User: An exposed tyrosine on a helix of the target, a phage tail assembly protein from Xanthomonadaceae, sits ringed by side chains from a minibinder of 86 residues.

The target sequence is: MTNPIPTAPPLFDSSLFVSPDVQTRQVSLPDGKEHTFYIREQQAGVVRAFAVGQQSDDPEKQSESMARLIAKAICTEDGKPALTLEQARNLKISVQYALAAAISGVHSYQGNVSSPSEAPESGSDTPSL

The starting binder is: MSERERAVERTLRLIERVGRRAIDFLEEFRRHGIEVSRSAAEFAVFAFRIVVSDEIRDNAELLTDEDLEEFARRMGEAAEEIRSLA

Modelled complex:
């Protein structure tokens, strides 16, 4: 269950929070065809678990973290689960990477949608939201 | 070697290892005929920073300001390398 879009507190506008919206993406798969997928932005804890698994020396943990990300992020048009974890594990590896690329694309920071000259990058703030 | 020196060495090795894995993740896109977008590269940078920041936070009491400055420099270099794949 995704969090509802919170009412923006005085210090934060709504764009700083994970969106509950289902995003539509066209994904070119290794079969040479474009497929439509529905993707939801994931909370930082899910992204963190993926990052930790990918850095593991254990190939099974690397593979599992990929499958978990896919199973959590890929959904139906209505935002309901589209794949079980077992189905995500059984995807061809080339399909997993195509989906991972699409999933990463919905996690763009809000600076990508605003003027680039107004968002200086600073290394001193790392919000944990 | 002191406890601080061990933490610094462990953190530097982690930056290198996790940075390499972020690059390898994005290079797998290319091996599968997938263009590396700016969003994918920024996702990989974000994931890299999460993992390294956790290690730094877990050792914060042992680390000096000079240690943190070196980590920030190394992380910035790694992030730019990751971004260069886009």
């Amino acid at each position: 269950m995704t969090n509802p879009i919170p009412t923006a507190p005085p210090l934060f506008d709504s764009s700083l929070f994970v969106s509950p919206d289902v995003q539509t993406r066209q994904v070119s798969l290794p079969d040479g065809k474009e497929h439509t997928f529905y993707i939801r932005e994931q909370q930082a804890g899910v992204v963190r678990a993926f990052a930790v698994g990918q850095q593991s020396d254990d190939p099974e943990k690397q593979s599992e973290s990929m499958a978990r990300l896919i199973a959590k992020a890929i959904c139906t048009e209505d935002g309901k689960p589209a794949l079980t974890l077992e189905q995500a594990r059984n995807l061809k590896i080339s399909v997993q990477y195509a989906l991972a690329a699409a999933i990463s694309g919905v996690h763009s920071y809000q600076g990508n949608v605003s003027s680039p000259s107004e968002a200086p990058e600073s290394g001193s703030d790392t919000p944990s939201l | 070697m002191s406890e601080r020196e061990r933490a610094v060495e462990r953190t530097l090795r982690l930056i290198e290892r996790v940075g390499r894995r972020a690059i390898d993740f994005l290079e797998e896109f290319r091996r599968h005929g997938i263009e590396v977008s700016r969003s994918a590269a920024e996702f990989a940078v974000f994931a890299f920073r999460i993992v390294v920041s956790d290690e730094i936070r877990d050792n914060a009491e042992l680390l000096t300001d000079e240690d943190l400055e070196e980590f920030a420099r190394r992380m910035g270099e790694a992030a730019e390398e990751i971004r260069s794949l886009a």

How do they meet?

Expert: That tyrosine, target Tyr97, meets the end of the binder's first helix and the loop after it. Earlier turns of that helix reach target Gln55, while the second helix lies across target Val47, Arg48, Phe50 and Ala51. All structures and outcomes here are computed predictions, judged at the interface, rather than measurements.

User: In the binder's second helix, Phe43 touches target Val47, Phe50, Ser104 and His107, and Asp54 forms a salt bridge with target Arg48. What do Phe43Gln and Asp54Tyr do together?

Expert: This variant underperforms the start by a wide margin in silico and cannot be placed reliably. Losing a ring from a largely hydrophobic patch is a plausible cause, but neither mutation is isolated.

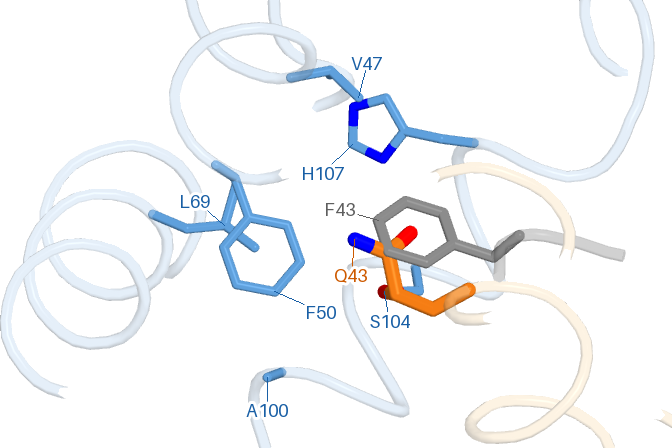
Phe43Gln is shown with the old side chain gray, the new one orange, and target residues including Val47, Phe50, Ser104 and His107 blue. These views use one predicted model apiece and draw its polar contacts as dashes; the text follows the consensus of the predictions, so the two can differ.

User: What about Arg17Tyr, where the first-helix arginine hydrogen-bonds to the backbone of target Gln55?

Expert: It underperforms in silico. Tyrosine keeps that bond and leans against Gln55, while binder Arg21 trades its salt bridge with target Asp57 for hydrogen bonds to target Gln54 and Gln62. The bulky ring may unsettle this polar edge.

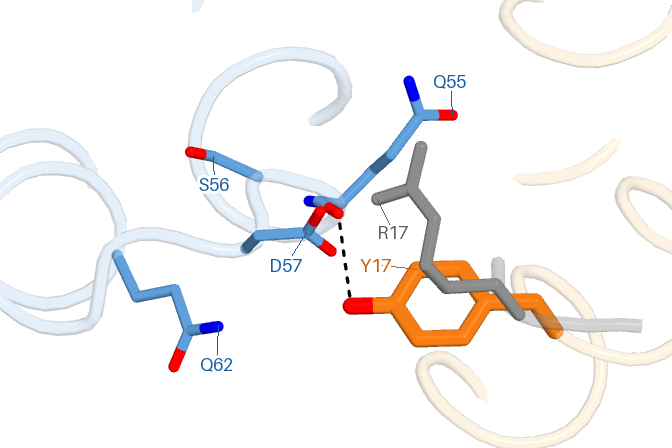
Arg17Tyr appears beside target Gln55, Ser56, Asp57 and Gln62.

User: Binder Ile34, in the loop, rests on target Tyr97 and Ala98. How does Ile34Pro fare?

Expert: It underperforms severely in silico, with no dependable binding arrangement. Proline restricts the backbone and lacks an amide hydrogen, so it probably distorts the loop.

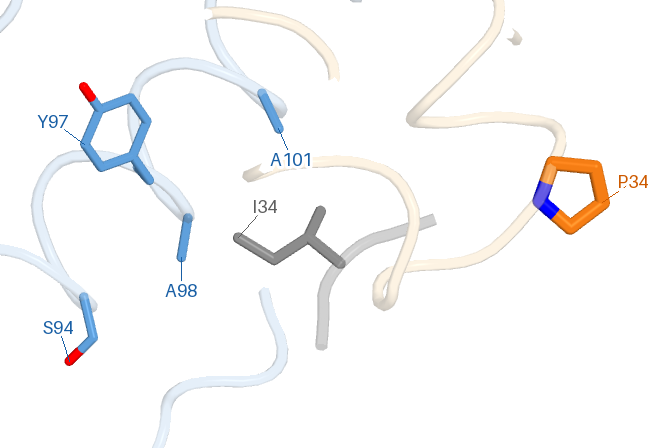
Ile34Pro is laid onto the earlier design's pose, near target Ser94, Tyr97, Ala98 and Ala101.

User: First-helix Arg21 touches target Gln55, bonds to its backbone and pairs with target Asp57. What happens with Arg21Met?

Expert: The variant underperforms in silico. Methionine still touches Gln55 but makes neither polar interaction. A greasy side chain may be a poor match for this polar spot.

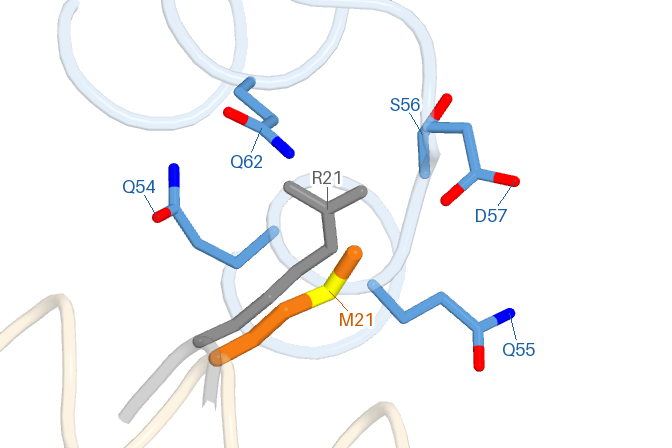
Arg21Met is drawn with target Gln54, Gln55 and Asp57.

User: And Phe25Ile? That first-helix ring contacts target Phe50, Met66, Tyr97 and Ala100.

Expert: In silico, it underperforms the start. Isoleucine touches only target Gln54, suggesting that the shorter, branched side chain cannot reach into the hydrophobic patch.

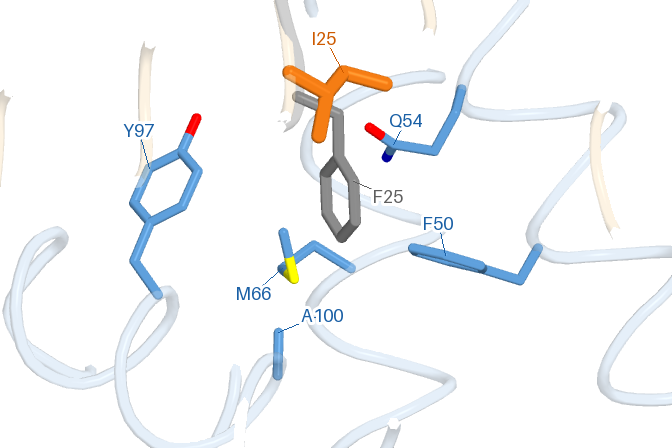
Phe25Ile is shown among target Phe50, Gln54, Met66, Tyr97 and Ala100.

User: Second-helix Phe46 lies against target Val47 and Tyr109. What does Phe46Gly do?

Expert: It comes out about level and is not kept. Glycine makes no lasting target contact, so this ring's contacts appear dispensable.

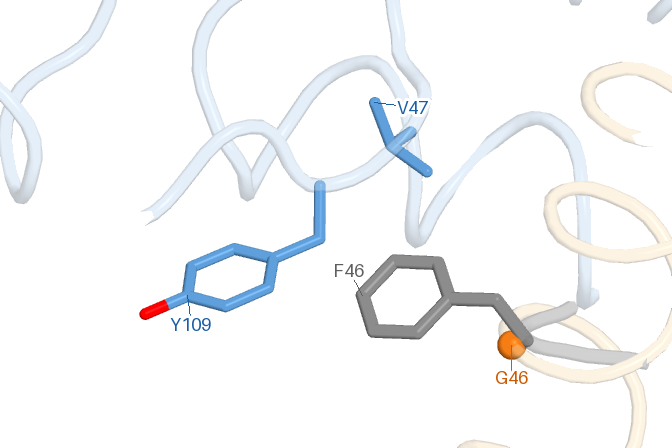
Phe46Gly appears with target Val47 and Tyr109.

User: Glu28, in the first helix, touches target Tyr97. How about Glu28Met?

Expert: This variant outperforms the start in silico and becomes the current lead. Methionine also touches Tyr97, and its flexible, uncharged side chain probably suits an aromatic ring better than a carboxylate does.

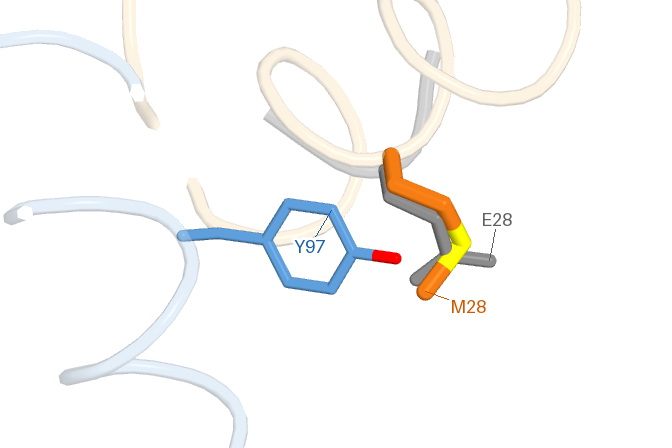
Glu28Met is shown beside target Tyr97.

User: What of Asp54Trp with Gly76Tyr? The aspartate pairs with target Arg48, while the third-helix glycine has no regular target partner.

Expert: The pair roughly matches the current lead, which stays. Tryptophan lies against Arg48 and Tyr76 remains out of contact. Binder Arg17 gains a hydrogen bond to target Gln55, and binder Phe46 reaches target Ala44. A ring against arginine may compensate for the lost salt bridge.

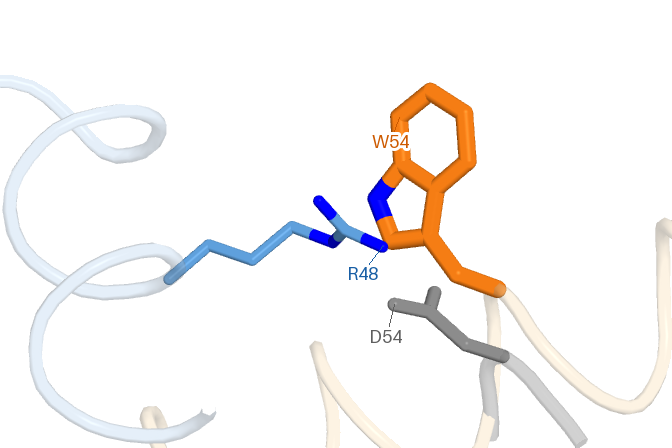
Asp54Trp is drawn next to target Arg48.

User: Suppose Met28Tyr and Asp54Gln come together, changing the residues that meet target Tyr97 and Arg48.

Expert: That variant heavily underperforms in silico, and its placement is too uncertain to read contacts. Crowding at Tyr97, loss of the charge pair, or both could be responsible.

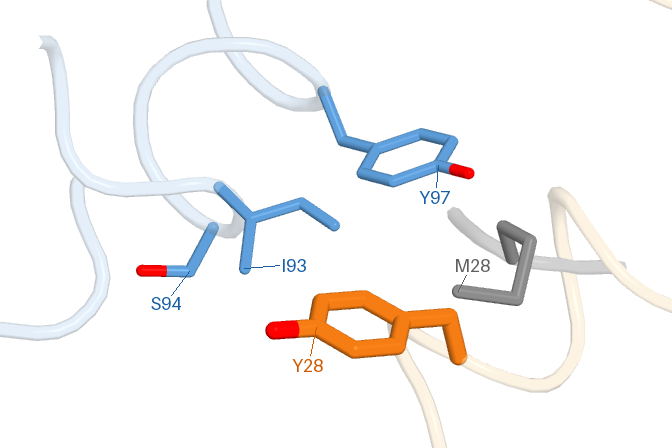
Met28Tyr appears near target Ile93, Ser94 and Tyr97.

User: Third-helix Ala79 has no persistent target contact. What does Ala79Lys do?

Expert: The prediction is about unchanged, and alanine stays. Lysine finds no partner either, which likely explains the tie.

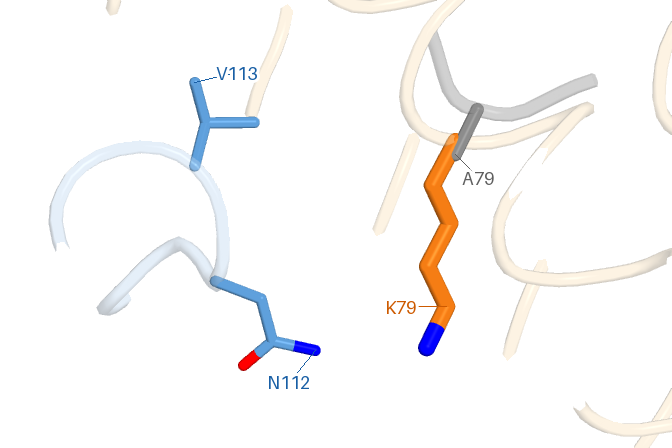
Ala79Lys is shown with target Asn112 and Val113.

User: What about Arg21Gly, removing the side chain that meets target Gln55 and Asp57?

Expert: It holds even with the current lead and is not adopted. Glycine loses those contacts, but binder Arg17 gains a hydrogen bond to Gln55, perhaps compensating. Lost arginine contacts alone therefore seem insufficient to explain the methionine result, though that variant had a different background.

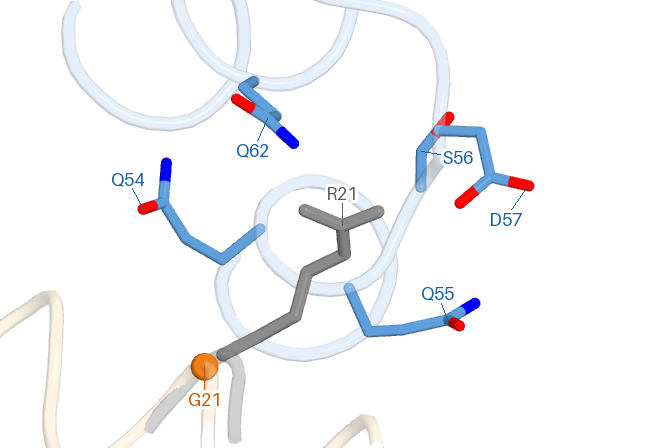
Arg21Gly is drawn near target Gln54, Gln55 and Asp57.

User: First-helix Val18 touches target Gln55, and second-helix Ser53 grazes target Ser128. How do Val18Ala and Ser53Asn fare?

Expert: Together they outperform the current lead in silico, and both carry forward. The binder shifts, with Ala18's backbone hydrogen-bonding to Gln55 and Asn53 making no lasting contact. Binder Phe25 exchanges target Ala100 for Gln54, binder Ser39 gains target Ser104, and binder Phe43 leaves Ser104 and His107. The smaller alanine may let Gln55 approach the backbone, although this pair alone cannot assign credit.

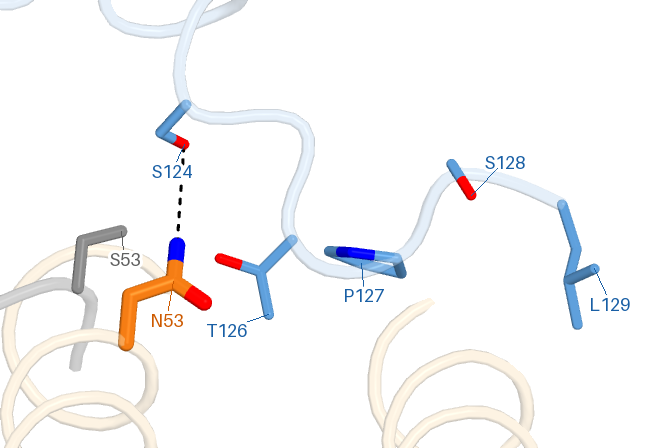
Ser53Asn appears near target Pro127, Ser128 and Leu129.

User: In this lead, binder Arg21 still engages target Gln55 and Asp57. What does Arg21Ser do?

Expert: It roughly ties, so arginine remains. Serine touches Gln55 and bonds to the backbone of target Gln54. As the binder shifts, Ala18 loses its hydrogen bond and Phe25 returns to target Met66 and Ala100, so gains and losses may cancel.

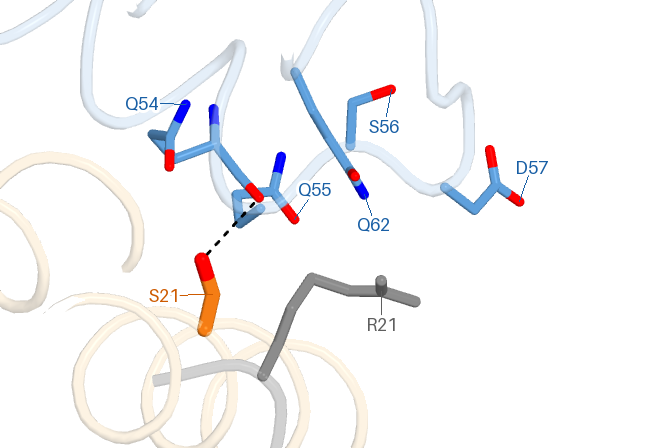
Arg21Ser is shown beside target Gln54, Gln55 and Asp57.

User: Ser39, early in the second helix, sits against target Ser104. And Ser39Tyr?

Expert: It underperforms in silico. Tyrosine reaches target Gly105 and Ser108, but the binder moves, separating its Glu42 from target Tyr109 and its Phe46 from target Val47. The ring is probably too large for this close approach.

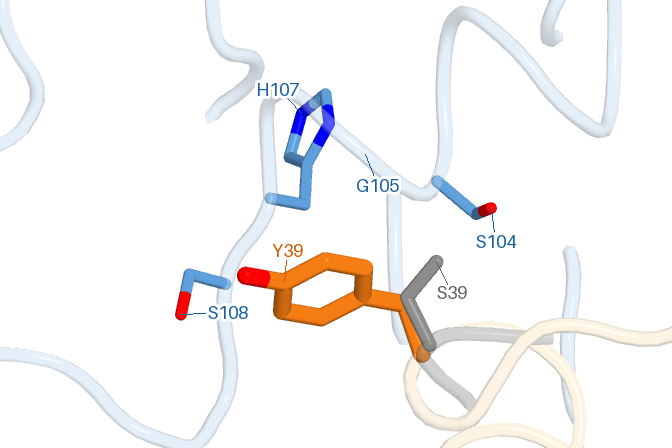
Ser39Tyr is drawn with target Ser104, Gly105, His107 and Ser108.

User: First-helix His32 touches target Ser94, and second-helix Ile50 touches target Arg48. What comes of His32Tyr plus Ile50Trp?

Expert: In silico, the combination underperforms the current lead. Both keep their partners, and Tyr32 adds target Tyr97, but the binder shifts, rearranging contacts at its Arg21, Phe25 and Ser39. Extra bulk at either position may disturb the fit.

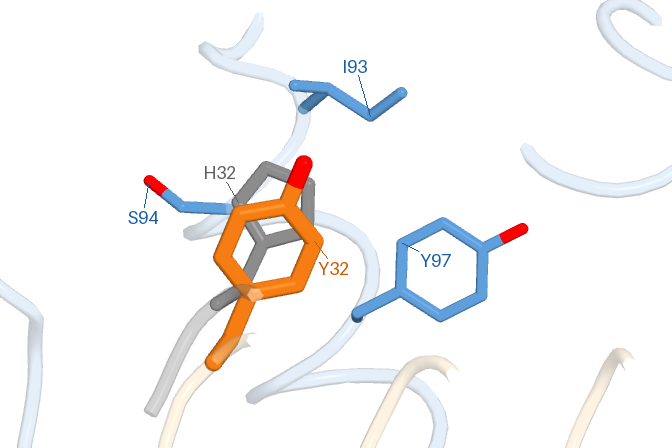
His32Tyr appears beside target Ile93, Ser94 and Tyr97.

User: How about Ile34Val, at the loop position resting on target Tyr97 and Ala98?

Expert: It outperforms in silico and becomes the current lead. Valine keeps both contacts, while binder His32 gains target Ile93 and binder Phe25 loses Tyr97. Trimming one carbon may let the loop settle more snugly, without proline's backbone constraint.

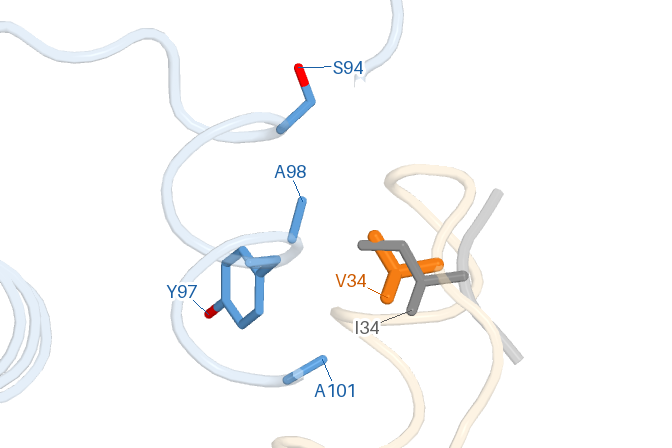
Ile34Val is shown with target Ser94, Tyr97, Ala98 and Ala101.

User: Binder Asn53 has no stable target partner. What happens on reverting it with Asn53Ser?

Expert: The result is essentially level, and asparagine stays. The binder shifts, but serine also makes no lasting contact. This suggests that Val18Ala supplied the earlier pair's gain.

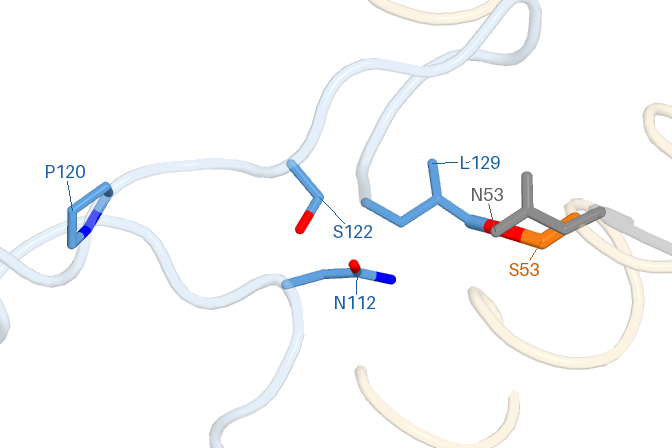
Asn53Ser is drawn near target Asn112, Pro120, Ser122 and Leu129.

User: Third-helix Arg83 just brushes target Val113. What does Arg83Ser do?

Expert: It makes little difference and is not kept. Serine loses that marginal contact, which probably contributes little.

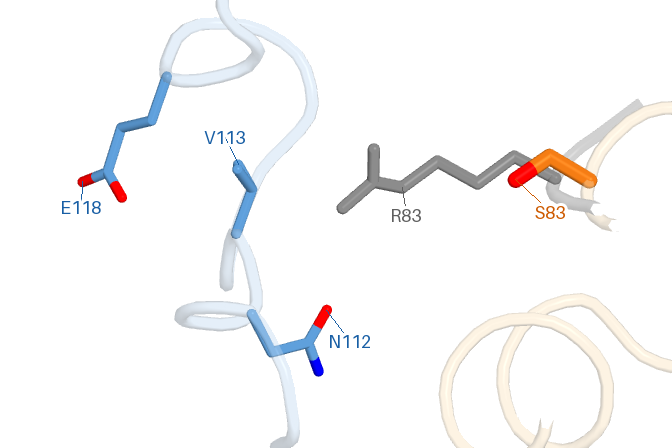
Arg83Ser appears with target Asn112, Val113 and Glu118.

User: And Leu68Phe, at a third-helix position without a regular target contact?

Expert: The variant underperforms in silico. Phenylalanine skims target Leu129, the binder shifts, and its Glu42 loses target Tyr109. The contacts do not clearly explain this, though altered packing within the binder might.

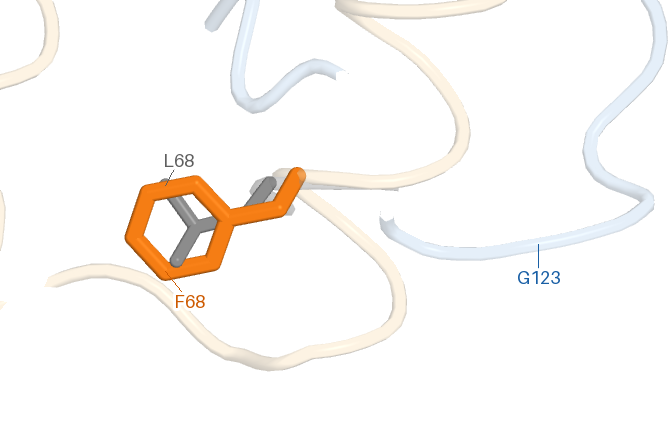
Leu68Phe is shown near target Gly123.

User: Which design is best overall?

Expert: The design carrying Val18Ala, Glu28Met, Ile34Val and Ser53Asn, which far outperforms the start in silico and has a confidently predicted interface.

Its sequence is: MSERERAVERTLRLIERAGRRAIDFLEMFRRHGVEVSRSAAEFAVFAFRIVVNDEIRDNAELLTDEDLEEFARRMGEAAEEIRSLA

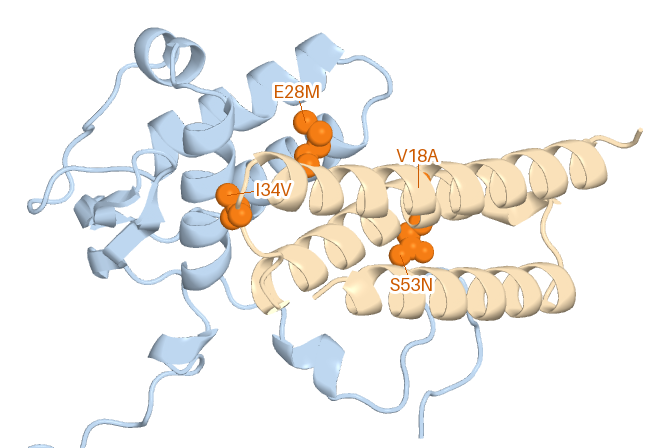
The final complex shows the target in pale blue and the binder in pale orange, with side chains that differ from the start as orange spheres.

User: What does this target want from a binder?

Expert: The predictions favor a mostly nonpolar collar around target Tyr97, with methionine at binder position 28 and a compact valine at 34. Binder Phe29 and His32 complete it, though neither is tested alone. At binder position 25, beside target Phe50, they prefer phenylalanine to isoleucine. Small residues are favored where the chains come close: apparently alanine at 18 against target Gln55, and serine at 39 against target Ser104 and Gly105.

Along the second helix, the best model keeps Phe43 against target Phe50, Ala51 and Tyr109, and Ile50 and Asp54 at target Arg48. Evidence there comes only from paired mutations, and the salt bridge appears replaceable by a tryptophan contact. Binder position 21 accepts arginine, serine or glycine, while the changes tried at 46, 53, 79 and 83 matter little.

The predictions disfavor proline at binder position 34, methionine at 21, tyrosine at 17 or 39, and phenylalanine at 68. They also count against enlarging 32 and 50 together, and strongly against pairing Phe43Gln with Asp54Tyr or Met28Tyr with Asp54Gln.